User: The target is an IrrE N-terminal-like domain-containing protein, possibly just one domain of it, and the binder is a nanobody. Where do they meet?

Target: MERSRPARIRIAGRRWAVQYKRRTEGRAFGLCDYDAHTITIRDGMKSVEEADTLIHETFHALIHSAGIVFPDAMSEEQVVRALASGLAGVLADNPRLLAHLAQLLRDKQ

Starting nanobody: EVQLVESGGGVVQPGGSLRLSCVASRISISGLVMAWYRQTPGNQRDWLATISDIGRTDYADSVKGRFTVSRDNAKNTVYLQMNSLRPEDTALYYCRDLNSKYWGQGTLVTVSS

Computed backbone of the complex, before any changes:
Amino acid sequence: MERSRPARIRIAGRRWAVQYKRRTEGRAFGLCDYDAHTITIRDGMKSVEEADTLIHETFHALIHSAGIVFPDAMSEEQVVRALASGLAGVLADNPRLLAHLAQLLRDKQ
Amino acid sequence: EVQLVESGGGVVQPGGSLRLSCVASRISISGLVMAWYRQTPGNQRDWLATISDIGRTDYADSVKGRFTVSRDNAKNTVYLQMNSLRPEDTALYYCRDLNSKYWGQGTLVTVSS
């Protein structure tokens, strides 16, 4: 089970470490360390929660890497929460979509 | 450079209340997980409360029900409302950016009669 978890992922051309910890600082579900390029995920969550959290932190890394700054009327947390939860749901509800996307991306190599 | 500046500490009687503020500069707290800690002399800093980027909160058992963490992203500020204060709450209180590991400079709370 843990062997399928990536220890490193590439986000916007940069390698990020992914760590799973049973105890995270402040009991956080996920933490994105922009200076160290490290994503920490709390171990022991339900599978849907882990997927949501991992996608959530990946969006934060993308936003930071792209230099995106949100105006006061639109908050980064509102956008990232909606998109991460929504994307996790789309992929969970449409397993053929996920499989097809993986095939398409492999074929373009 | 990034700075976290706590304020609102002071002297209060047991049973009293204080509200601490932590204002960030040169970094937006939007999208950050923020936390409060406290430290007594000779001890390590103790975690008290966390507020996630989406507003989820969690508390150490010693303060649950008495302390409330909140955030105002428009003011780039995190708050700690402390009620029903006890002499054992006397400490230096710090806010912390859990994403980049920054600490504030601390604000002193003294609870004594």

Reply: The site spans the target's loops and strands from E25 to D35, along with a mostly helical region that includes H56, H60, E77 and R81. Numbering runs sequentially along each chain, without an antibody scheme. All structures and outcomes here are computed predictions, and none is a measurement.

User: If Y102F is made in the nanobody, does binding suffer?

Reply: No, it is predicted to hold steady. Y102 in CDR3 only grazes the target's D35, so its hydroxyl probably adds little, though the mutant's placement is uncertain. The starting design remains the running best.

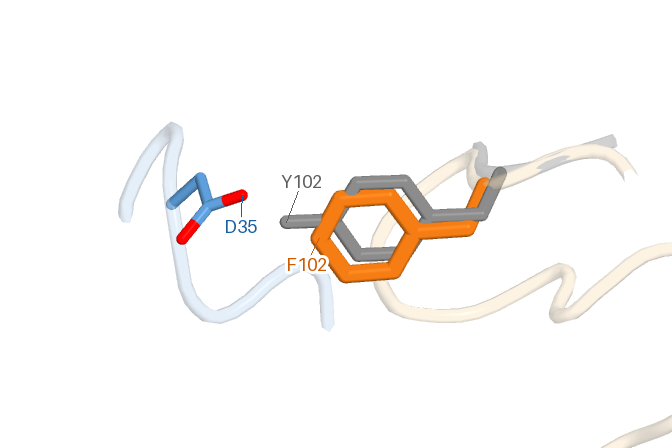
Y102F near target D35, with the old side chain gray, the new one orange and target residues blue. Throughout, dashed lines are the polar contacts of just the one model drawn; the description keeps to bonds found in a majority of the models.

User: Is the interaction likely to be reinforced by D58S?

Reply: No, the prediction is that it is undermined. D58 in CDR2 forms a salt bridge with the target's R27. Neutral serine cannot keep that charge pairing, which may matter in this design, but the mutant has no reliable pose to confirm it.

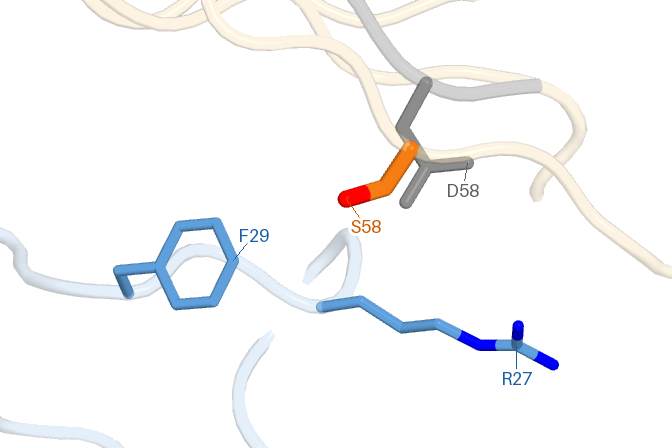
D58S with target R27 and F29.

User: Does N99L push affinity up or down?

Reply: Down, as modelled. N99 in CDR3 hydrogen-bonds to the backbone of the target's C32. Leucine's position is unresolved, but its side chain has no polar group to make that bond, a plausible reason for the loss.

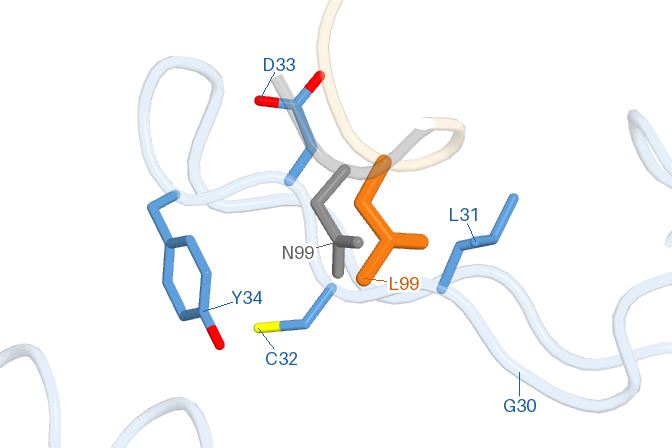
N99L laid onto the earlier design's pose, with target G30, L31, C32, D33 and Y34.

User: Would binding suffer with T50N?

Reply: Yes, it is expected to. T50 in CDR2 rests against the target's G26 and hydrogen-bonds to its backbone. Asparagine is also polar but reaches farther, so it may fit this close contact poorly. Its own contacts are uncertain.

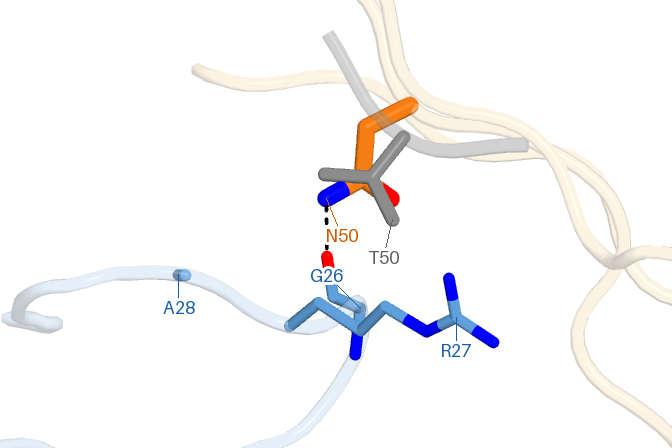
T50N with target G26, R27 and A28.

User: Is D53N likely to reinforce the interaction?

Reply: No, predicted binding weakens. D53 in CDR2 hydrogen-bonds to the target's H56 and H60 and lies against the latter. Asparagine is similar in size, which suggests that the charge or the acceptor oxygens matter here, although the mutant cannot be placed reliably.

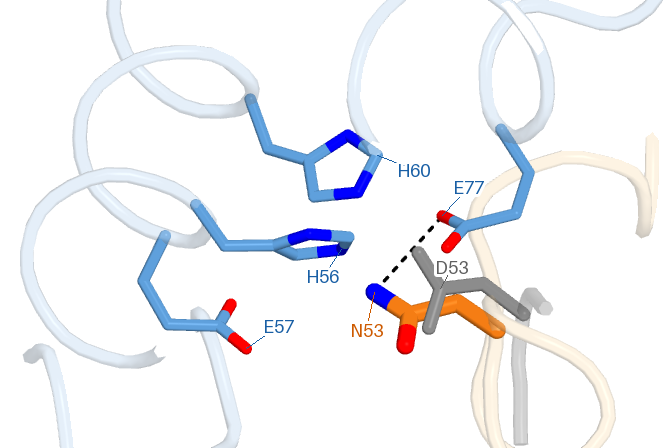
D53N with target H56, E57, H60 and E77.

User: Which way does R96K move affinity?

Reply: Down, in the prediction. R96 in CDR3 lies against the target's E25 and forms a salt bridge with it. Lysine retains the charge, so arginine's reach or broad guanidinium group may be what counts. No dependable pose shows what lysine does.

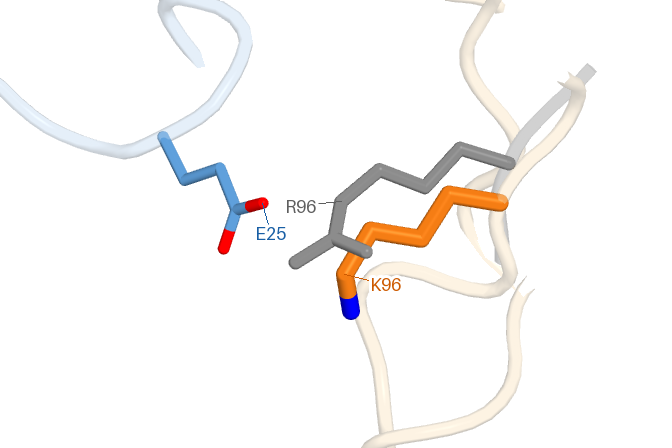
R96K with target E25.

User: If R56E is made, does binding suffer?

Reply: Yes, computed binding suffers. R56 in CDR2 leans on the target's F29. The mutant's geometry is unclear, but glutamate offers less surface for packing and may be unwelcome at a site that already carries several acids.

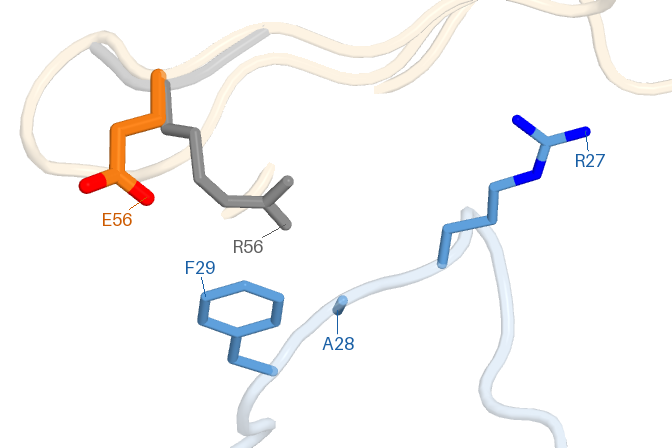
R56E laid onto the earlier design's pose, with target R27, A28 and F29.

User: Is L32I likely to strengthen the interaction?

Reply: No, it is predicted to stay much as it is. At this CDR1 position, leucine and isoleucine both just brush the target's Y34, so the interface hardly changes. The running best is still the starting design.

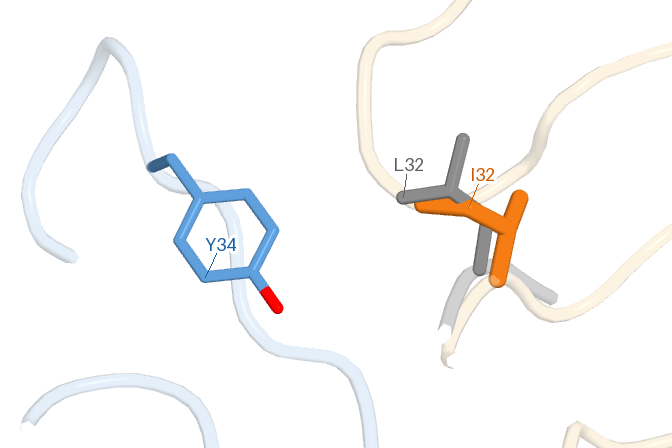
L32I with target Y34.

User: Does S52R push affinity up or down?

Reply: Up, by prediction, and this mutant becomes the running best. S52 in CDR2 has no consistent partner. Arginine forms salt bridges with the target's E57 and E77, lies along E77, and hydrogen-bonds to H56 and the backbone of G30. A long, positive side chain seems well suited to reaching these acids.

Its neighbors adjust too. The binder's D53 trades its hydrogen bond with target H60 for one with S75, and the binder's R56 now presses against target R81, bringing like charges together.

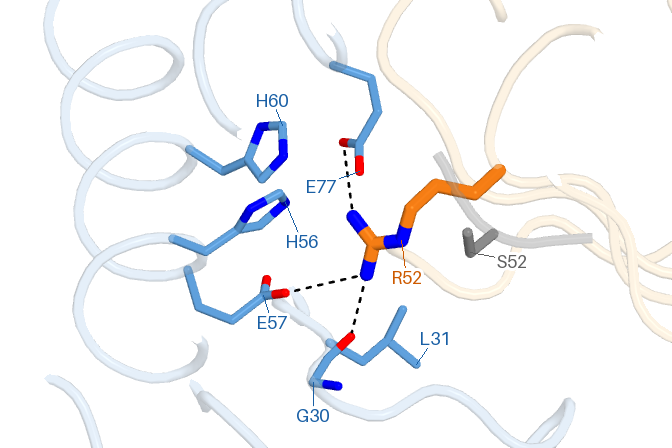
S52R with target G30, L31, H56, E57, H60 and E77.

User: Would adding R56Y make binding suffer?

Reply: No, modelled binding actually improves, making S52R/R56Y the running best. Where arginine crowds the target's positive R81, tyrosine settles against target E77, Q78 and R81. The gain plausibly comes from relieving repulsion while laying a broad ring against the helix.

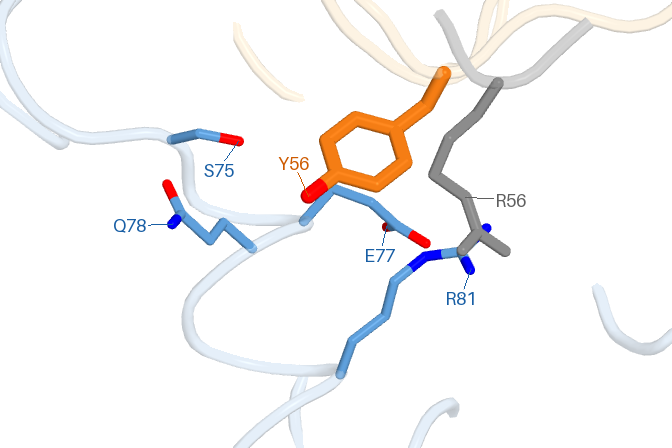
R56Y with target S75, E77, Q78 and R81.

User: Is the interaction likely to be reinforced by T50Y?

Reply: No, it is predicted to be badly undermined. Threonine hydrogen-bonds to the backbone of the target's G26, while the tyrosine mutant finds no convincing arrangement. Together with T50N, this suggests little room for a larger side chain beside that loop.

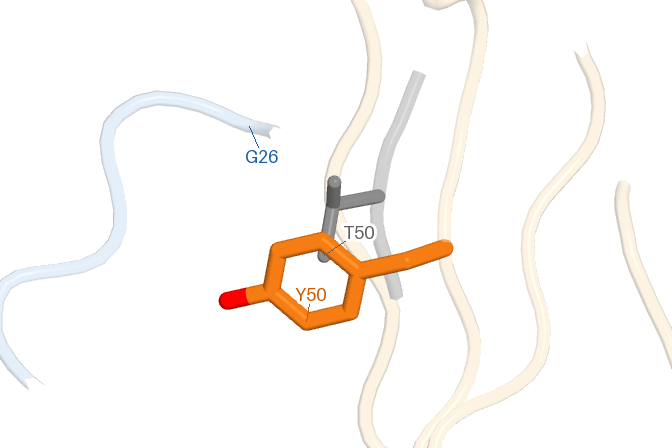
T50Y with target G26.

User: What is your view of N99M, affinity up or down?

Reply: Sharply down, as computed. In the running best, N99 bonds to the backbone of target C32, nestles against target Y34 and shares a backbone-to-backbone hydrogen bond with it. Methionine's placement is uncertain, but removing the side-chain amide may unsettle that whole arrangement.

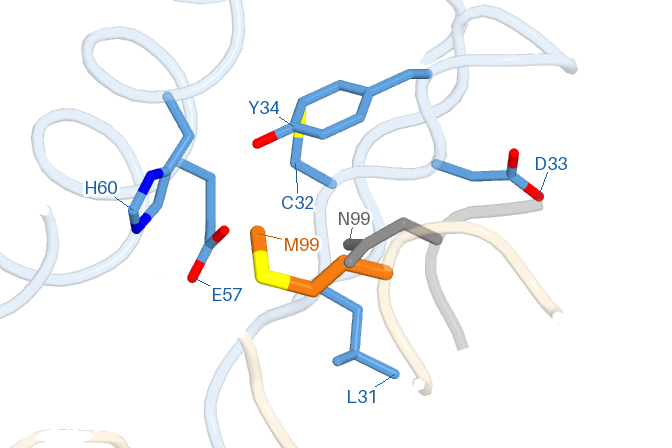
N99M with target L31, C32, D33, Y34, E57 and H60.

User: If D58Y is made, does binding suffer?

Reply: Yes, heavily, according to the prediction. Tyrosine cannot keep aspartate's salt bridge to the target's R27, and its ring may be hard to accommodate there. Without a trustworthy pose, the effects of charge and bulk are hard to separate.

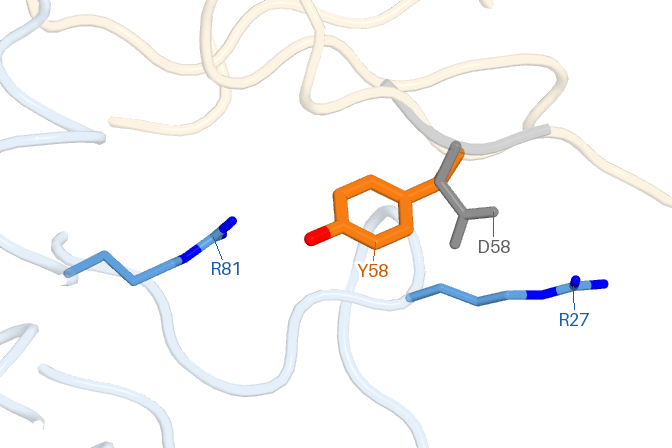
D58Y with target R27 and R81.

User: Is K101Y likely to reinforce the interaction?

Reply: No, expect it to be much weaker. K101 in CDR3 forms a salt bridge with the target's E25 and touches its D33. Tyrosine keeps only the D33 contact. The binder's Y37 gains a hydrogen bond to target E25 and its R96 gains packing there, but these apparently cannot replace the lost charge pair.

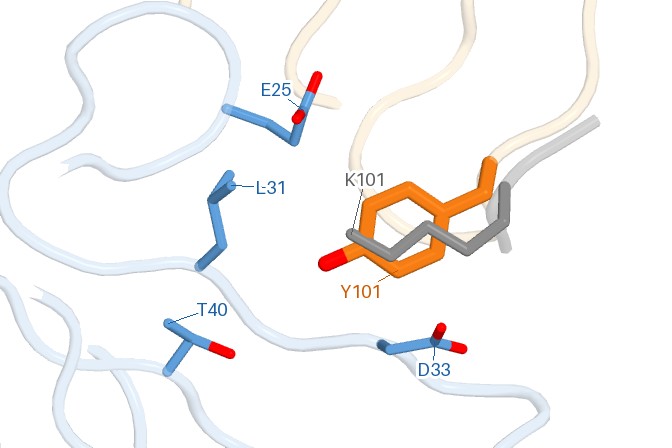
K101Y with target E25, L31, D33 and T40.

User: Does R52N send affinity up or down?

Reply: Far down, in the model. Asparagine merely skims the target's F29, giving up the salt bridges to E57 and E77 and the bond to G30. The pose shifts, separating binder Y56 from target E77 and binder L32 from target Y34. Binder D53 swaps target S75 for H56 and H60, and binder Y37 bonds to target E25. Like serine, asparagine seems to lack the reach and charge this position calls for.

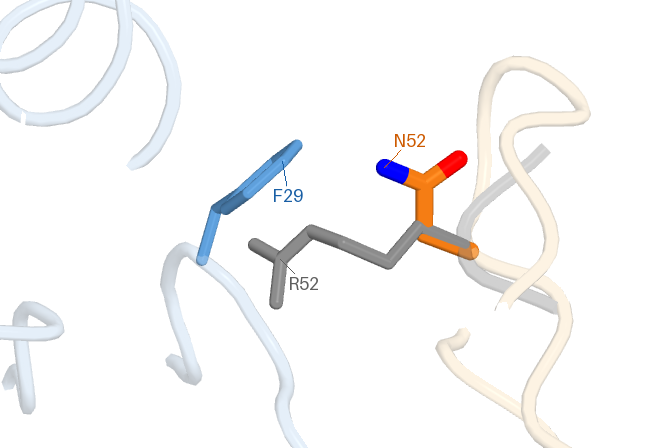
R52N with target F29, the old binder laid onto the new pose.

User: Would binding suffer with Y56G?

Reply: Yes, a large loss is predicted. Glycine removes the ring that covers the target's E77, Q78 and R81, and may also loosen CDR2. The mutant's pose is unsettled, but the result suggests that tyrosine's packing matters beyond simply removing arginine's charge.

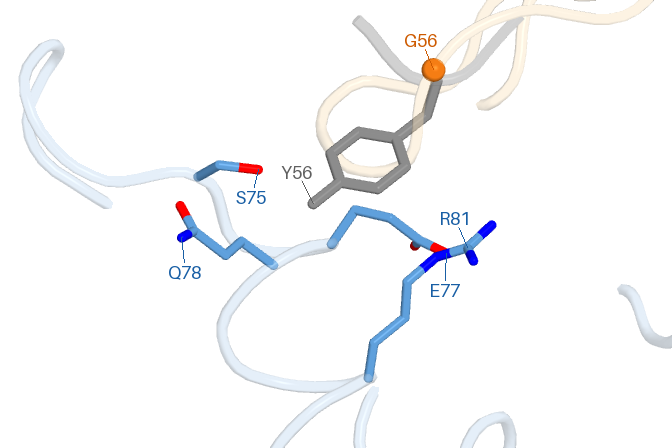
Y56G laid onto the earlier design's pose, with target S75, E77, Q78 and R81.

User: Is the interaction likely to be strengthened by N99D?

Reply: No, the modelled interaction is far weaker, with no clear binding geometry. Aspartate matches asparagine's shape, but its side chain cannot donate a hydrogen bond, and it brings negative charge near the target's D33. With leucine and methionine also losing, the neutral amide looks like the best partner for the target's C32 backbone.

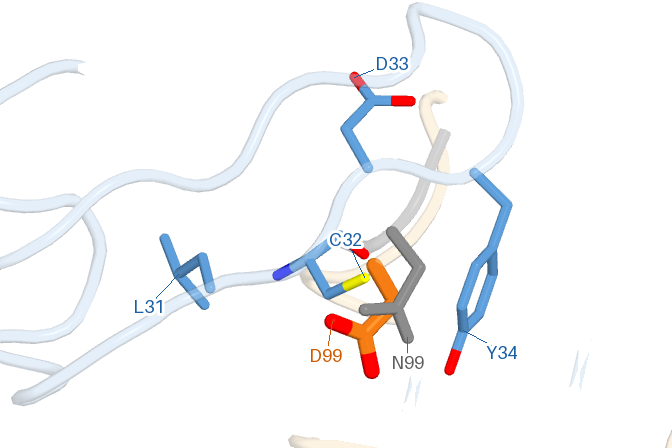
N99D with target L31, C32, D33 and Y34.

User: Which way does S100Y push affinity?

Reply: Strongly up, by prediction, so S52R/R56Y/S100Y becomes the running best. S100 in CDR3 makes only glancing contact with the target's D33 and D35. Tyrosine lies against target Y34 and D35 and hydrogen-bonds to H64. Its ring and hydroxyl appear to bridge loop and helix, outweighing the lost contact between binder L32 and target Y34.

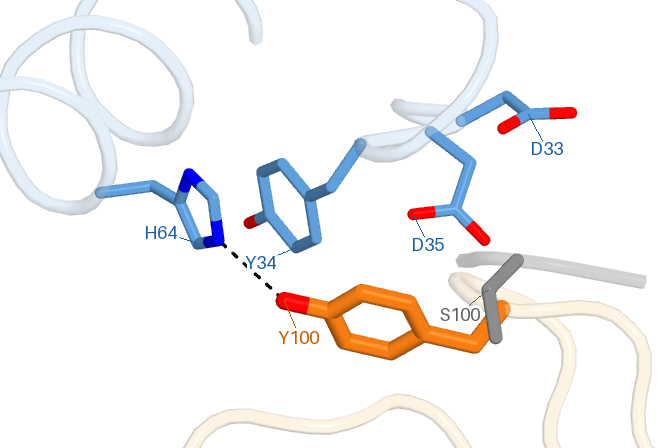
S100Y with target D33, Y34, D35 and H64.

User: If D58G is made, does binding suffer?

Reply: No, it is expected to hold steady, and the running best keeps D58. Glycine makes no lasting contact, so the salt bridge to target R27 disappears, as does the bond from binder Y59's backbone to R27. Binder L32 regains its contact with target Y34. The bridge thus seems dispensable in this design. The contacts do not explain why serine hurts and glycine does not, though the surrounding designs differ.

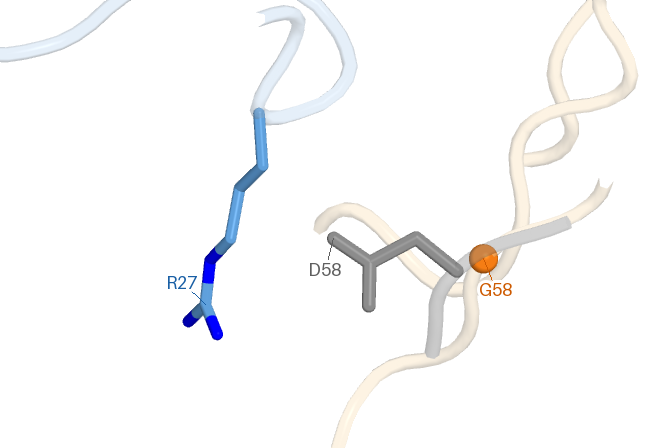
D58G with target R27.

User: Which design comes out best overall?

Reply: It is S52R/R56Y/S100Y, which is predicted to bind far better than the start and has a confidently modelled interface.

Final nanobody: EVQLVESGGGVVQPGGSLRLSCVASRISISGLVMAWYRQTPGNQRDWLATIRDIGYTDYADSVKGRFTVSRDNAKNTVYLQMNSLRPEDTALYYCRDLNYKYWGQGTLVTVSS

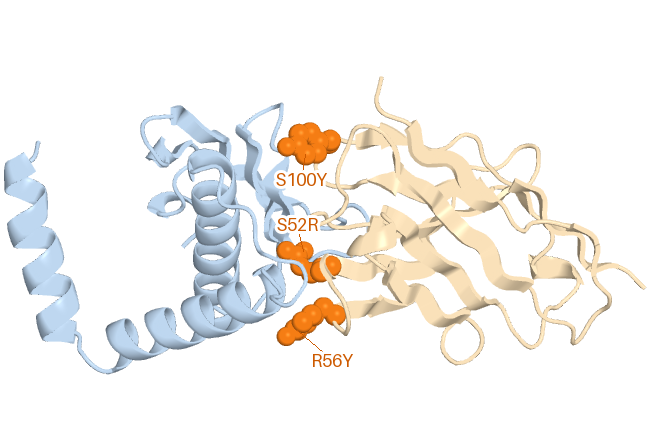
The whole final complex, with the target pale blue, the binder pale orange and the S52R/R56Y/S100Y side chains as orange spheres.

User: What does this target want from a binder?

Reply: The predictions favor positive side chains facing its acids, and aromatic rings where there is open surface to cover. In CDR2, that means arginine at 52 reaching target E57 and E77, and tyrosine at 56 against target E77, Q78 and R81. In CDR3, they favor tyrosine at 100 spanning target Y34, D35 and H64, with the binder's R96 and K101 both paired to target E25.

They also favor compact polar residues for close hydrogen bonds: threonine at 50 for the target's G26 backbone, asparagine at 99 for its C32 backbone, and, at least in the starting design, aspartate at 53. The binder's V33 and L98 cover target L31, and its W47 lies over target G26 and R27, though no mutant tests these.

The predictions argue against enlarging binder position 50, replacing the amide at 99, putting a short neutral residue at 52, or using glutamate or glycine at 56. Lysine at 96 and tyrosine at 101 are disfavored too. Position 58 tolerates glycine in the final design, while serine and tyrosine lose in earlier ones, so aspartate is the cautious choice. The conservative mutations at 32 and 102, where contact is light, make little predicted difference.